# An Antibody Fv Against a DUF5615 Protein

The surface covered on this target, a DUF5615 domain-containing protein from Bacteroidota, consisted largely of loops, with contributions from helices and a strand. The antibody's heavy chain lay across a group of aspartates and a stretch bearing tryptophan, arginine and phenylalanine. Its light chain covered a leucine surrounded by polar and charged residues.

Target sequence: MKLLFDQNILHRIIKILEAGFSSCDQIRRLRLEDKSDKEIWTFAGKNDYVIVTFDADFYEFSNLYGHPPKIIWLRFGNNTTFGIAEVLIKKKQLINDFIEQDEFSCLEIQ

Starting Fv: VH: QVQLTESGPGLVAPSQSLSITCTVSGFKVSLANIHWVRQPPGKGLEWLVVIWSGGDTKYNSALKSRLSISKDNSKSQVFLKMNSLQTDDTAMYYCARESRKQYWGQGTTLTVSS VL: DIELTQSPATLSVTPGDSVSLSCRASQSVDEGLHWYQQKSHESPRLLIKYATSLQSGIPSRFSGSGSGTDFTLSINSVETEDFGMYFCQQRYSYPLTFGGGTKLEIK

The two are predicted to dock like this:
């Protein structure tokens, strides 16, 4: 599964997740940090990424446009890189199920 | 046209409690991550607290016993409550929206003086 | 708490000079370092996210560099509107601490 992490999630998360989540990347590592949310949305859809973010902007795009891309919207506190990684690893099956279904464009994790 | 506006009592005596209000427009509070930051006169910035869109909070541990944050989505407001005020709580208080762009209020001054 | 030490405390320059402002963290913050400008009687203005990412609407004469513990904000050819306070903030670990600031003033 290909996760694309928003800029506010440090790119170090990719290494922490490499055992469980292959082919992850991060907006700054892909040199997309100066692009608009719509441009990042379009890039993610074309490249089969699922966007992982704390911001509502991509959730709002999923409401308007559906998928691709699918959105994982993180709404919980513990906003450290390790803390985020622990949540994603713990919920790996939920994330896999979400990525494989075709009904919902956004998964909210609280 | 995202806007945040802080309001509060201005002048408060020591040992009292107060609430500072952040009123927002151009976005829904229920979807936003909001921080409070303060700045004593002529000094630097101090991060106080965040409330995430899902309702979780994280406080500066030095102030946690005296701070609480809450929000009212129907009023488009976020509240910072402070107890046991001291003169060194005198500062400009800012609320800010954390997103890909940062949006800051203009701040409101709190003076704690006997 | 992660302490950020900014130097110099004050930097007096003439418009047209190029300058560098330093921010040093007490422990590694990876790339998790923001830079802010604050002019008199204004709220802080984000210049640089995550050490190097220039924000939309910020002049290209501003740039950021560094990772780990040592970070630099550079201003190439200072203009009169650049005078004011500059703060760094780490985003690596709570509390999200700020540096003490550098005042950029006209010579």
């Amino acid at each position: 599964m290909k996760l694309l992490f928003d800029q506010n999630i440090l790119h170090r998360i990719i290494k922490i997740l490499e055992a469980g989540f292959s082919s992850c990347d991060q907006i700054r590592r892909l040199r997309l940090e100066d692009k608009s949310d719509k441009e990042i949305w379009t890039f993610a859809g074309k490249n089969d990424y699922v966007i992982v973010t704390f911001d509502a902007d991509f959730y709002e795009f999923s409401n308007l446009y559906g998928h691709p891309p699918k959105i994982i919207w993180l709404r919980f506190g513990n906003n450290t890189t390790f803390g985020i990684a622990e949540v994603l690893i713990k919920k790996k099956q939920l994330i896999n199920d979400f990525i494989e279904q075709d009904e919902f464009s956004c998964l909210e994790i609280q | 046209q995202v806007q945040l506006t802080e309001s509060g009592p201005g002048l408060v005596a020591p040992s009292q409690s107060l609430s500072i209000t952040c009123t927002v427009s151009g976005f829904k509070v229920s979807l936003a991550n909001i921080h409070w930051v303060r700045q004593p006169p002529g000094k630097g910035l101090e991060w106080l607290v965040v409330i995430w869109s899902g309702g979780d909070t994280k406080y500066n541990s030095a102030l946690k016993s005296r701070l609480s944050i809450s929000k009212d989505n129907s009023k488009s407001q976020v509240f910072l409550k402070m107890n046991s005020l001291q003169t060194d709580d005198t500062a400009m208080y800012y609320c800010a929206r954390e997103s890909r762009k940062q949006y800051w209020g203009q701040g409101t001054t709190l003076t704690v003086s006997s | 708490d992660i302490e950020l030490t900014q130097s110099p405390a004050t930097l007096s320059v003439t418009p047209g000079d190029s300058v560098s402002l330093s921010c040093r963290a007490s422990q590694s913050v990876d790339e998790g370092l923001h830079w802010y400008q604050q002019k008199s009687h204004e709220s802080p203005r984000l210049l640089i996210k995550y050490a190097t990412s220039l924000q939309s609407g910020i002049p290209s004469r501003f740039s950021g560099s560094g990772s780990g513990t040592d970070f630099t904000l550079s201003i190439n050819s200072v203009e009169t509107e650049d005078f004011g306070m500059y703060f760094c903030q780490q985003r690596y670990s709570y509390p999200l601490t700020f540096g003490g600031g550098t005042k950029l003033e006209i010579k």

All structures and outcomes here were computed rather than measured, with each replacement's effect inferred from a prediction of the interface. Residues are numbered sequentially along each chain, and the antibody's are marked heavy or light. Each mutant was built on and compared with the current lead, initially the starting Fv.

## Heavy CDR1 and CDR2 along target Trp73 to Gly77

Heavy Asn33Val + Asp56Leu was predicted to bind far more weakly. Heavy Asn33 had hydrogen-bonded to the backbone of target Phe54, while heavy Asp56 had rested against target Phe76 and Gly77 and bonded to the latter's backbone. Hydrocarbon side chains cannot make such bonds, a plausible cause, but the mutant could not be placed reliably and neither replacement was tested alone.

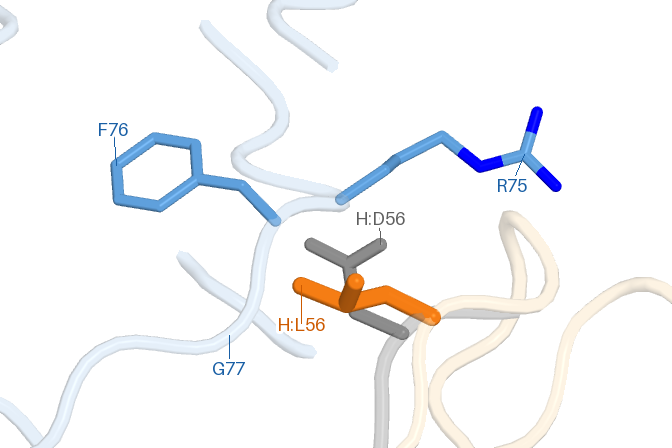
Heavy Asp56Leu beside target Arg75, Phe76 and Gly77, with the old side chain gray, the new one orange and target residues blue. These views use one predicted model apiece and draw its polar contacts as dashes; some don't hold up in repeat predictions, and the text doesn't count them.

For heavy Leu31Asn, the predicted effect was positive, and this mutant became the current lead. Asparagine lay against target Trp73 just as leucine had. A smaller, polar group may have suited the surroundings better, though the contacts did not explain the gain.

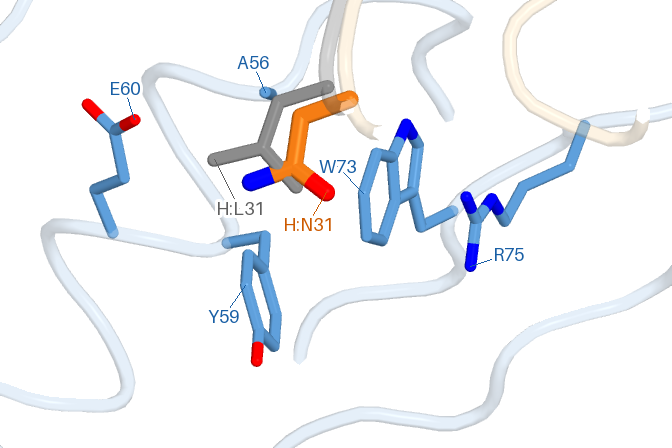
Heavy Leu31Asn among target Tyr59, Glu60, Trp73 and Arg75.

Heavy Ser30Gly + Ser53Lys was predicted to weaken binding greatly. Both serines had hydrogen-bonded to target Arg75 through their backbones, and heavy Ser53 through its side chain too. Lysine may have crowded and repelled the arginine, and glycine may have loosened its own loop. No dependable binding arrangement emerged, and the two effects could not be separated.

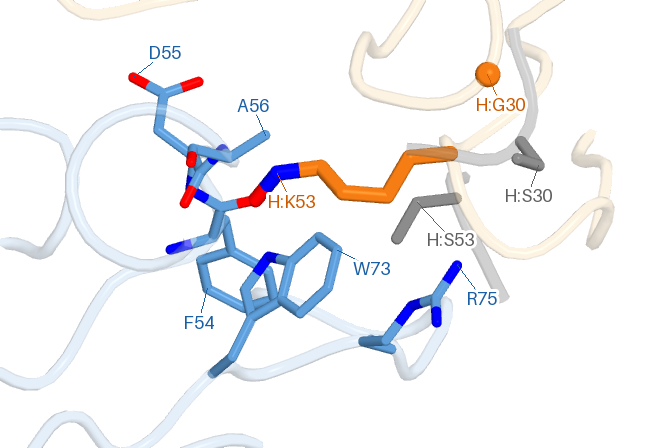
Heavy Ser30Gly + Ser53Lys near target Phe54, Trp73 and Arg75.

Heavy Gly54Tyr had a strongly negative predicted effect. In the current lead, the glycine's backbone hydrogen-bonded to target Gln110 and to the backbone of target Arg75. Such a close approach probably left little room for an aromatic ring, although the mutant's position on the target was uncertain.

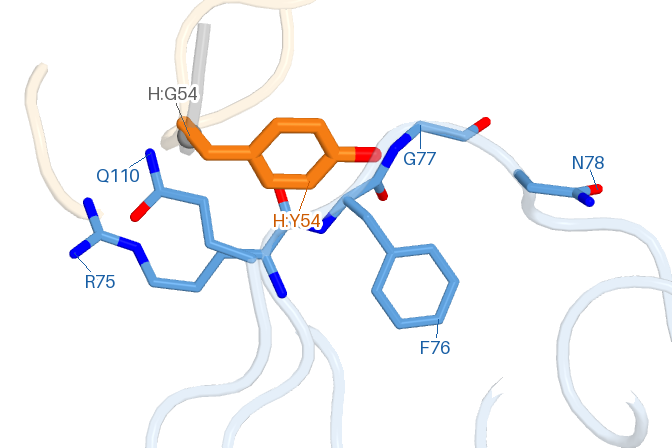
Heavy Gly54Tyr, laid onto the earlier design's pose, beside target Arg75 to Asn78 and Gln110.

Heavy Ser53Asp + light Glu31Gly was predicted to bind much more weakly. It removed the serine hydroxyl that bonded to target Arg75, along with the glutamate's hydrogen bond to target His11 and salt bridge to target Arg28. Aspartate could in principle pair with target Arg75, but no trustworthy complex supported that, and either replacement could have caused the loss.

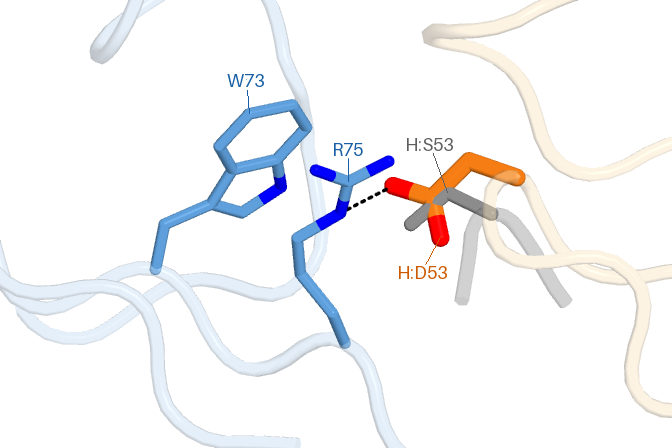
Heavy Ser53Asp next to target Trp73 and Arg75.

With heavy Gly54Asp, predicted binding fell sharply. The glycine's backbone bonds to target Arg75 and Gln110 were again at stake, and the mutant found no convincing fit. Since a small acid fared as badly as tyrosine, this site probably depended on glycine's minimal size or its freedom to adopt unusual backbone angles.

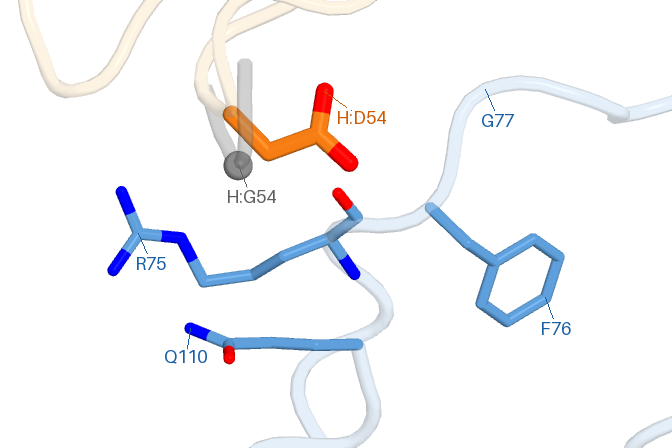
Heavy Gly54Asp with target Arg75, Phe76, Gly77 and Gln110.

## Light CDR2 and CDR3 near target Gln7 and Asn79

Light Gln55Arg was predicted to strengthen binding and was carried forward. Glutamine had only grazed target Gln7, and arginine made no persistent contact. Elsewhere, light Glu31 exchanged its salt bridge to target Arg28 for packing against target Leu10 and a bond to the backbone of target His11. The backbone of light Tyr50 gained a bond to target Arg28, while bonds from heavy Arg100 to target Lys35 and light Lys49 to target Asn8 disappeared. The benefit may therefore have been indirect, through a resettling of neighboring loops.

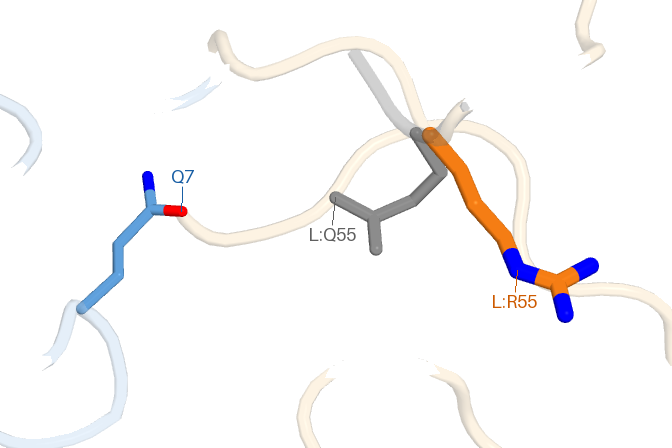
Light Gln55Arg and target Gln7.

The predicted effect of light Tyr50Phe was negative. The ring still lay against target Gln7, Asn8 and Leu10, but the backbone bond to target Arg28 was gone. Light Glu31 lost its newly gained contacts and light Ser53 its bond to target Gln7, and added contacts from heavy Arg100 and light Asp30 evidently did not compensate. The tyrosine hydroxyl may have helped position this region without itself bonding to the target.

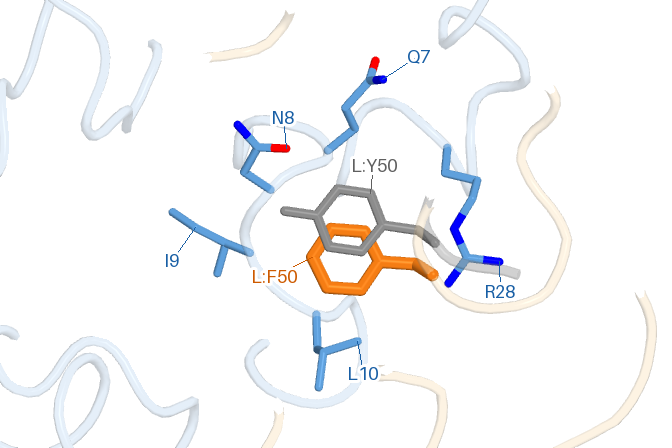
Light Tyr50Phe beside target Gln7, Asn8, Leu10 and Arg28.

Light Ser53Thr + Tyr94His was predicted to bind more tightly, and both replacements joined the current lead. Threonine kept serine's hydrogen bond to target Gln7 and its packing against target Glu33. Histidine merely brushed target Asn79, to which tyrosine had hydrogen-bonded. These contacts offered no clear reason for the gain, and neither replacement could be credited alone.

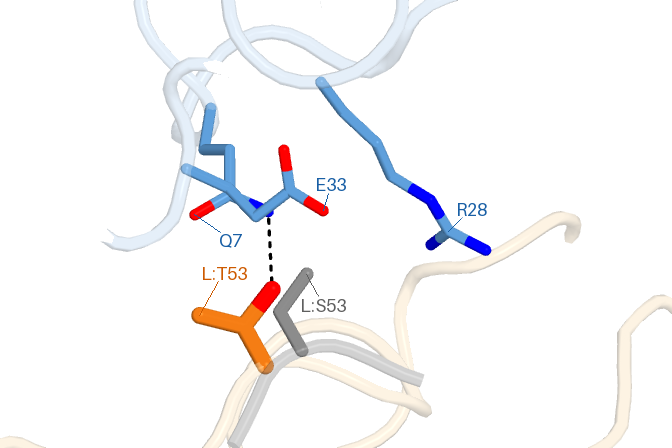
Light Ser53Thr among target Gln7, Arg28 and Glu33.

## Polar side chains facing target Trp73, Gln7 and His11

Heavy Asn31Asp left predicted binding about the same, so asparagine stayed. Aspartate preserved the contact with target Trp73 but brought a negative charge close to target Glu60. Its similar shape apparently mattered more than that possible repulsion.

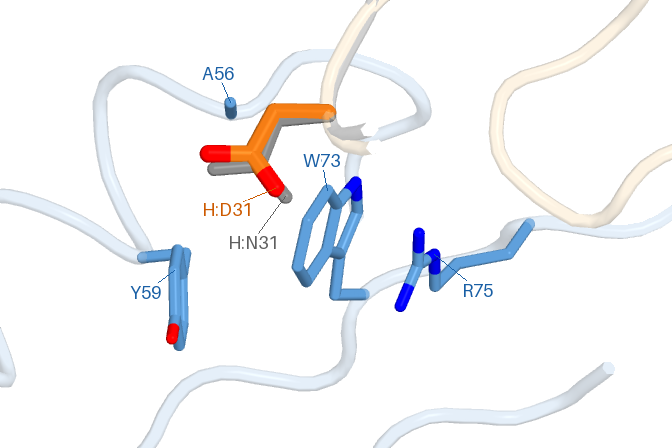
Heavy Asn31Asp near target Ala56, Tyr59, Trp73 and Arg75.

Light Thr53Gln was predicted to weaken binding substantially. Glutamine still hydrogen-bonded to target Gln7, but leaned on target Arg28 in place of Glu33, while heavy Arg100 gained contacts with target Asp6, Gln7 and Lys35. A short hydroxyl side chain, serine or threonine, probably fitted better than a long, flexible amide, though the contacts hardly explained so large a loss.

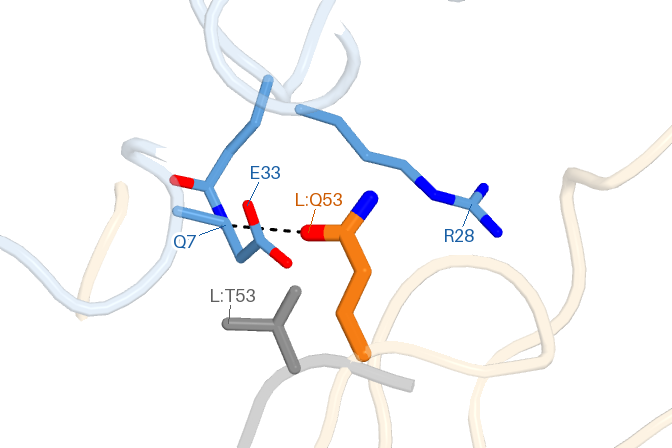
Light Thr53Gln with target Gln7, Arg28 and Glu33.

Light Glu31Gln had a large negative predicted effect. Glutamate had nestled against target Leu10 and His11, hydrogen-bonding to the histidine's side chain and backbone. Glutamine bonded to target Arg28 instead, and light Thr53 lost its bond to target Gln7. Because the two side chains are nearly equal in size, the carboxylate's charge or its paired acceptor oxygens probably mattered.

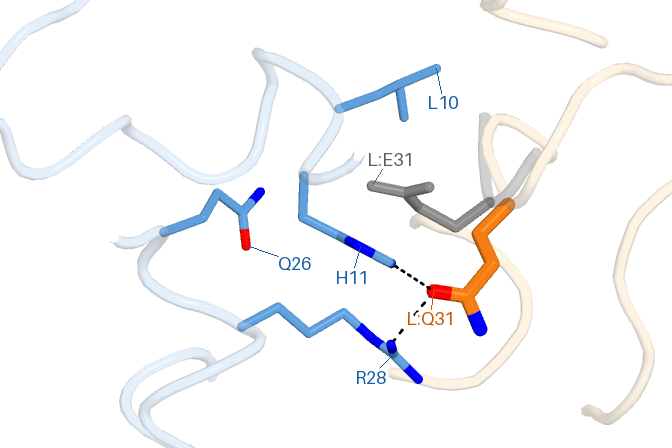
Light Glu31Gln beside target Leu10, His11, Gln26 and Arg28.

## The surfaces around target Gly77 and Arg28

Heavy Trp52Gln + Gly54Asn was predicted to bind far more weakly. Glutamine still met target Phe76 and Gly77, though it offered less surface than tryptophan. Asparagine retained the backbone bond to target Arg75 and packed against it, but lost the bond to target Gln110. Heavy Asp56 also released target Gly77, while new contacts formed from heavy Ser53 to target Arg75 and from light Arg91 and His94 to target Asn78. Given the earlier mutants, losing glycine might have sufficed, leaving the tryptophan's contribution unresolved.

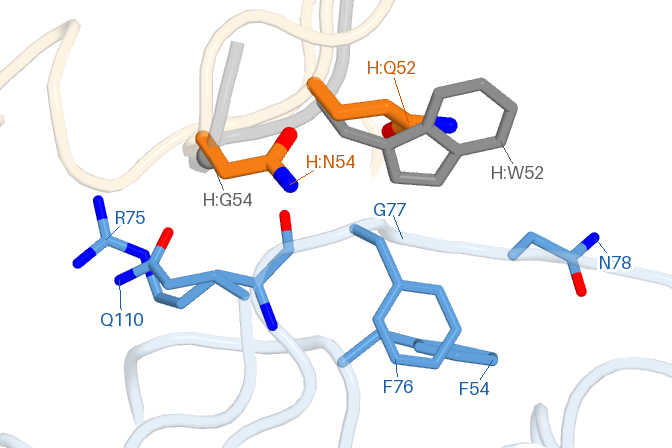
Heavy Trp52Gln + Gly54Asn along target Arg75 to Asn78, with target Phe54 and Gln110.

For heavy Asp56Ile + light Gly32Leu, the predicted effect was severely negative. Isoleucine could not reproduce aspartate's bond to the backbone of target Gly77, and leucine added bulk where glycine had just skimmed target Leu10. Either could have disrupted the fit, and the modelled complex was too uncertain to interpret.

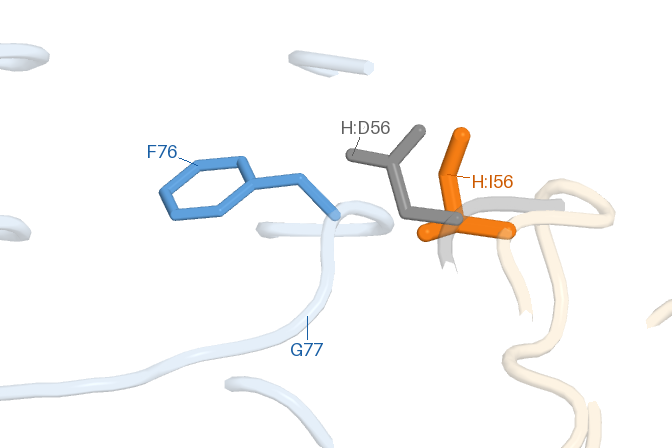
Heavy Asp56Ile next to target Phe76 and Gly77.

Light Thr52Glu was essentially neutral for predicted binding and was not kept. Threonine's hydrogen bond to target Arg28 gave way to simple packing, and heavy Arg100 gained packing against target Asp6. Placing opposite charges near each other did not produce a salt bridge.

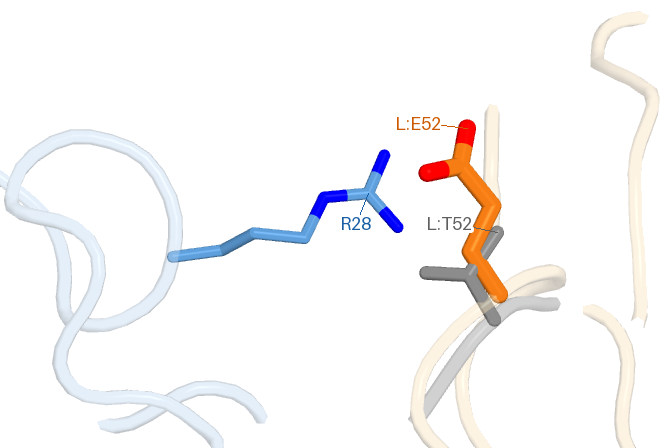
Light Thr52Glu facing target Arg28.

## The interface as a whole

The best design combined heavy Leu31Asn with light Ser53Thr + Gln55Arg + Tyr94His and was predicted to bind far more tightly than the starting Fv.

Final Fv: VH: QVQLTESGPGLVAPSQSLSITCTVSGFKVSNANIHWVRQPPGKGLEWLVVIWSGGDTKYNSALKSRLSISKDNSKSQVFLKMNSLQTDDTAMYYCARESRKQYWGQGTTLTVSS VL: DIELTQSPATLSVTPGDSVSLSCRASQSVDEGLHWYQQKSHESPRLLIKYATTLRSGIPSRFSGSGSGTDFTLSINSVETEDFGMYFCQQRYSHPLTFGGGTKLEIK

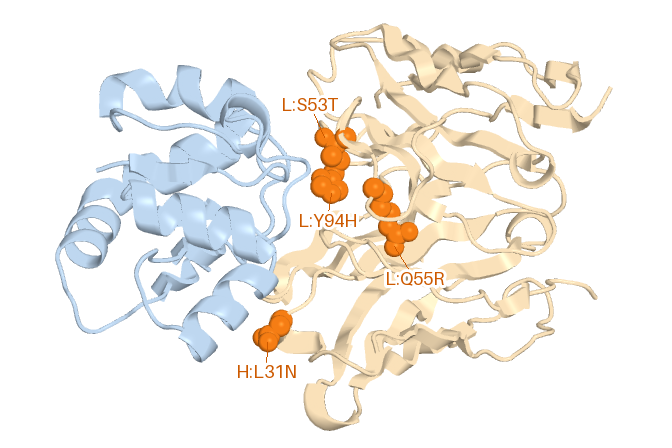
The final complex, with the target pale blue, the antibody pale orange and side chains that differ from the start as orange spheres.

In the heavy chain, the predictions favored a close fit along target Arg75 to Gly77: glycine at 54 and, on the weaker evidence of paired replacements, serines at 30 and 53, tryptophan at 52 and aspartate at 56. Heavy position 31 preferred a compact polar side chain against target Trp73. Heavy Arg97 formed a salt bridge with target Asp57, as did heavy Arg100 with target Asp6 and Asp37, but neither arginine was varied.

In the light chain, they favored glutamate at 31 against target His11, tyrosine at 50 over target Gln7, Asn8 and Leu10, a short hydroxyl side chain at 53, and arginine at 55 just outside the contact surface. Light position 52 accepted threonine or glutamate. The predictions argued against adding a side chain at heavy 54, neutralizing light Glu31, removing the hydroxyl of light Tyr50, lengthening light 53 and, more tentatively, making heavy 56 hydrophobic.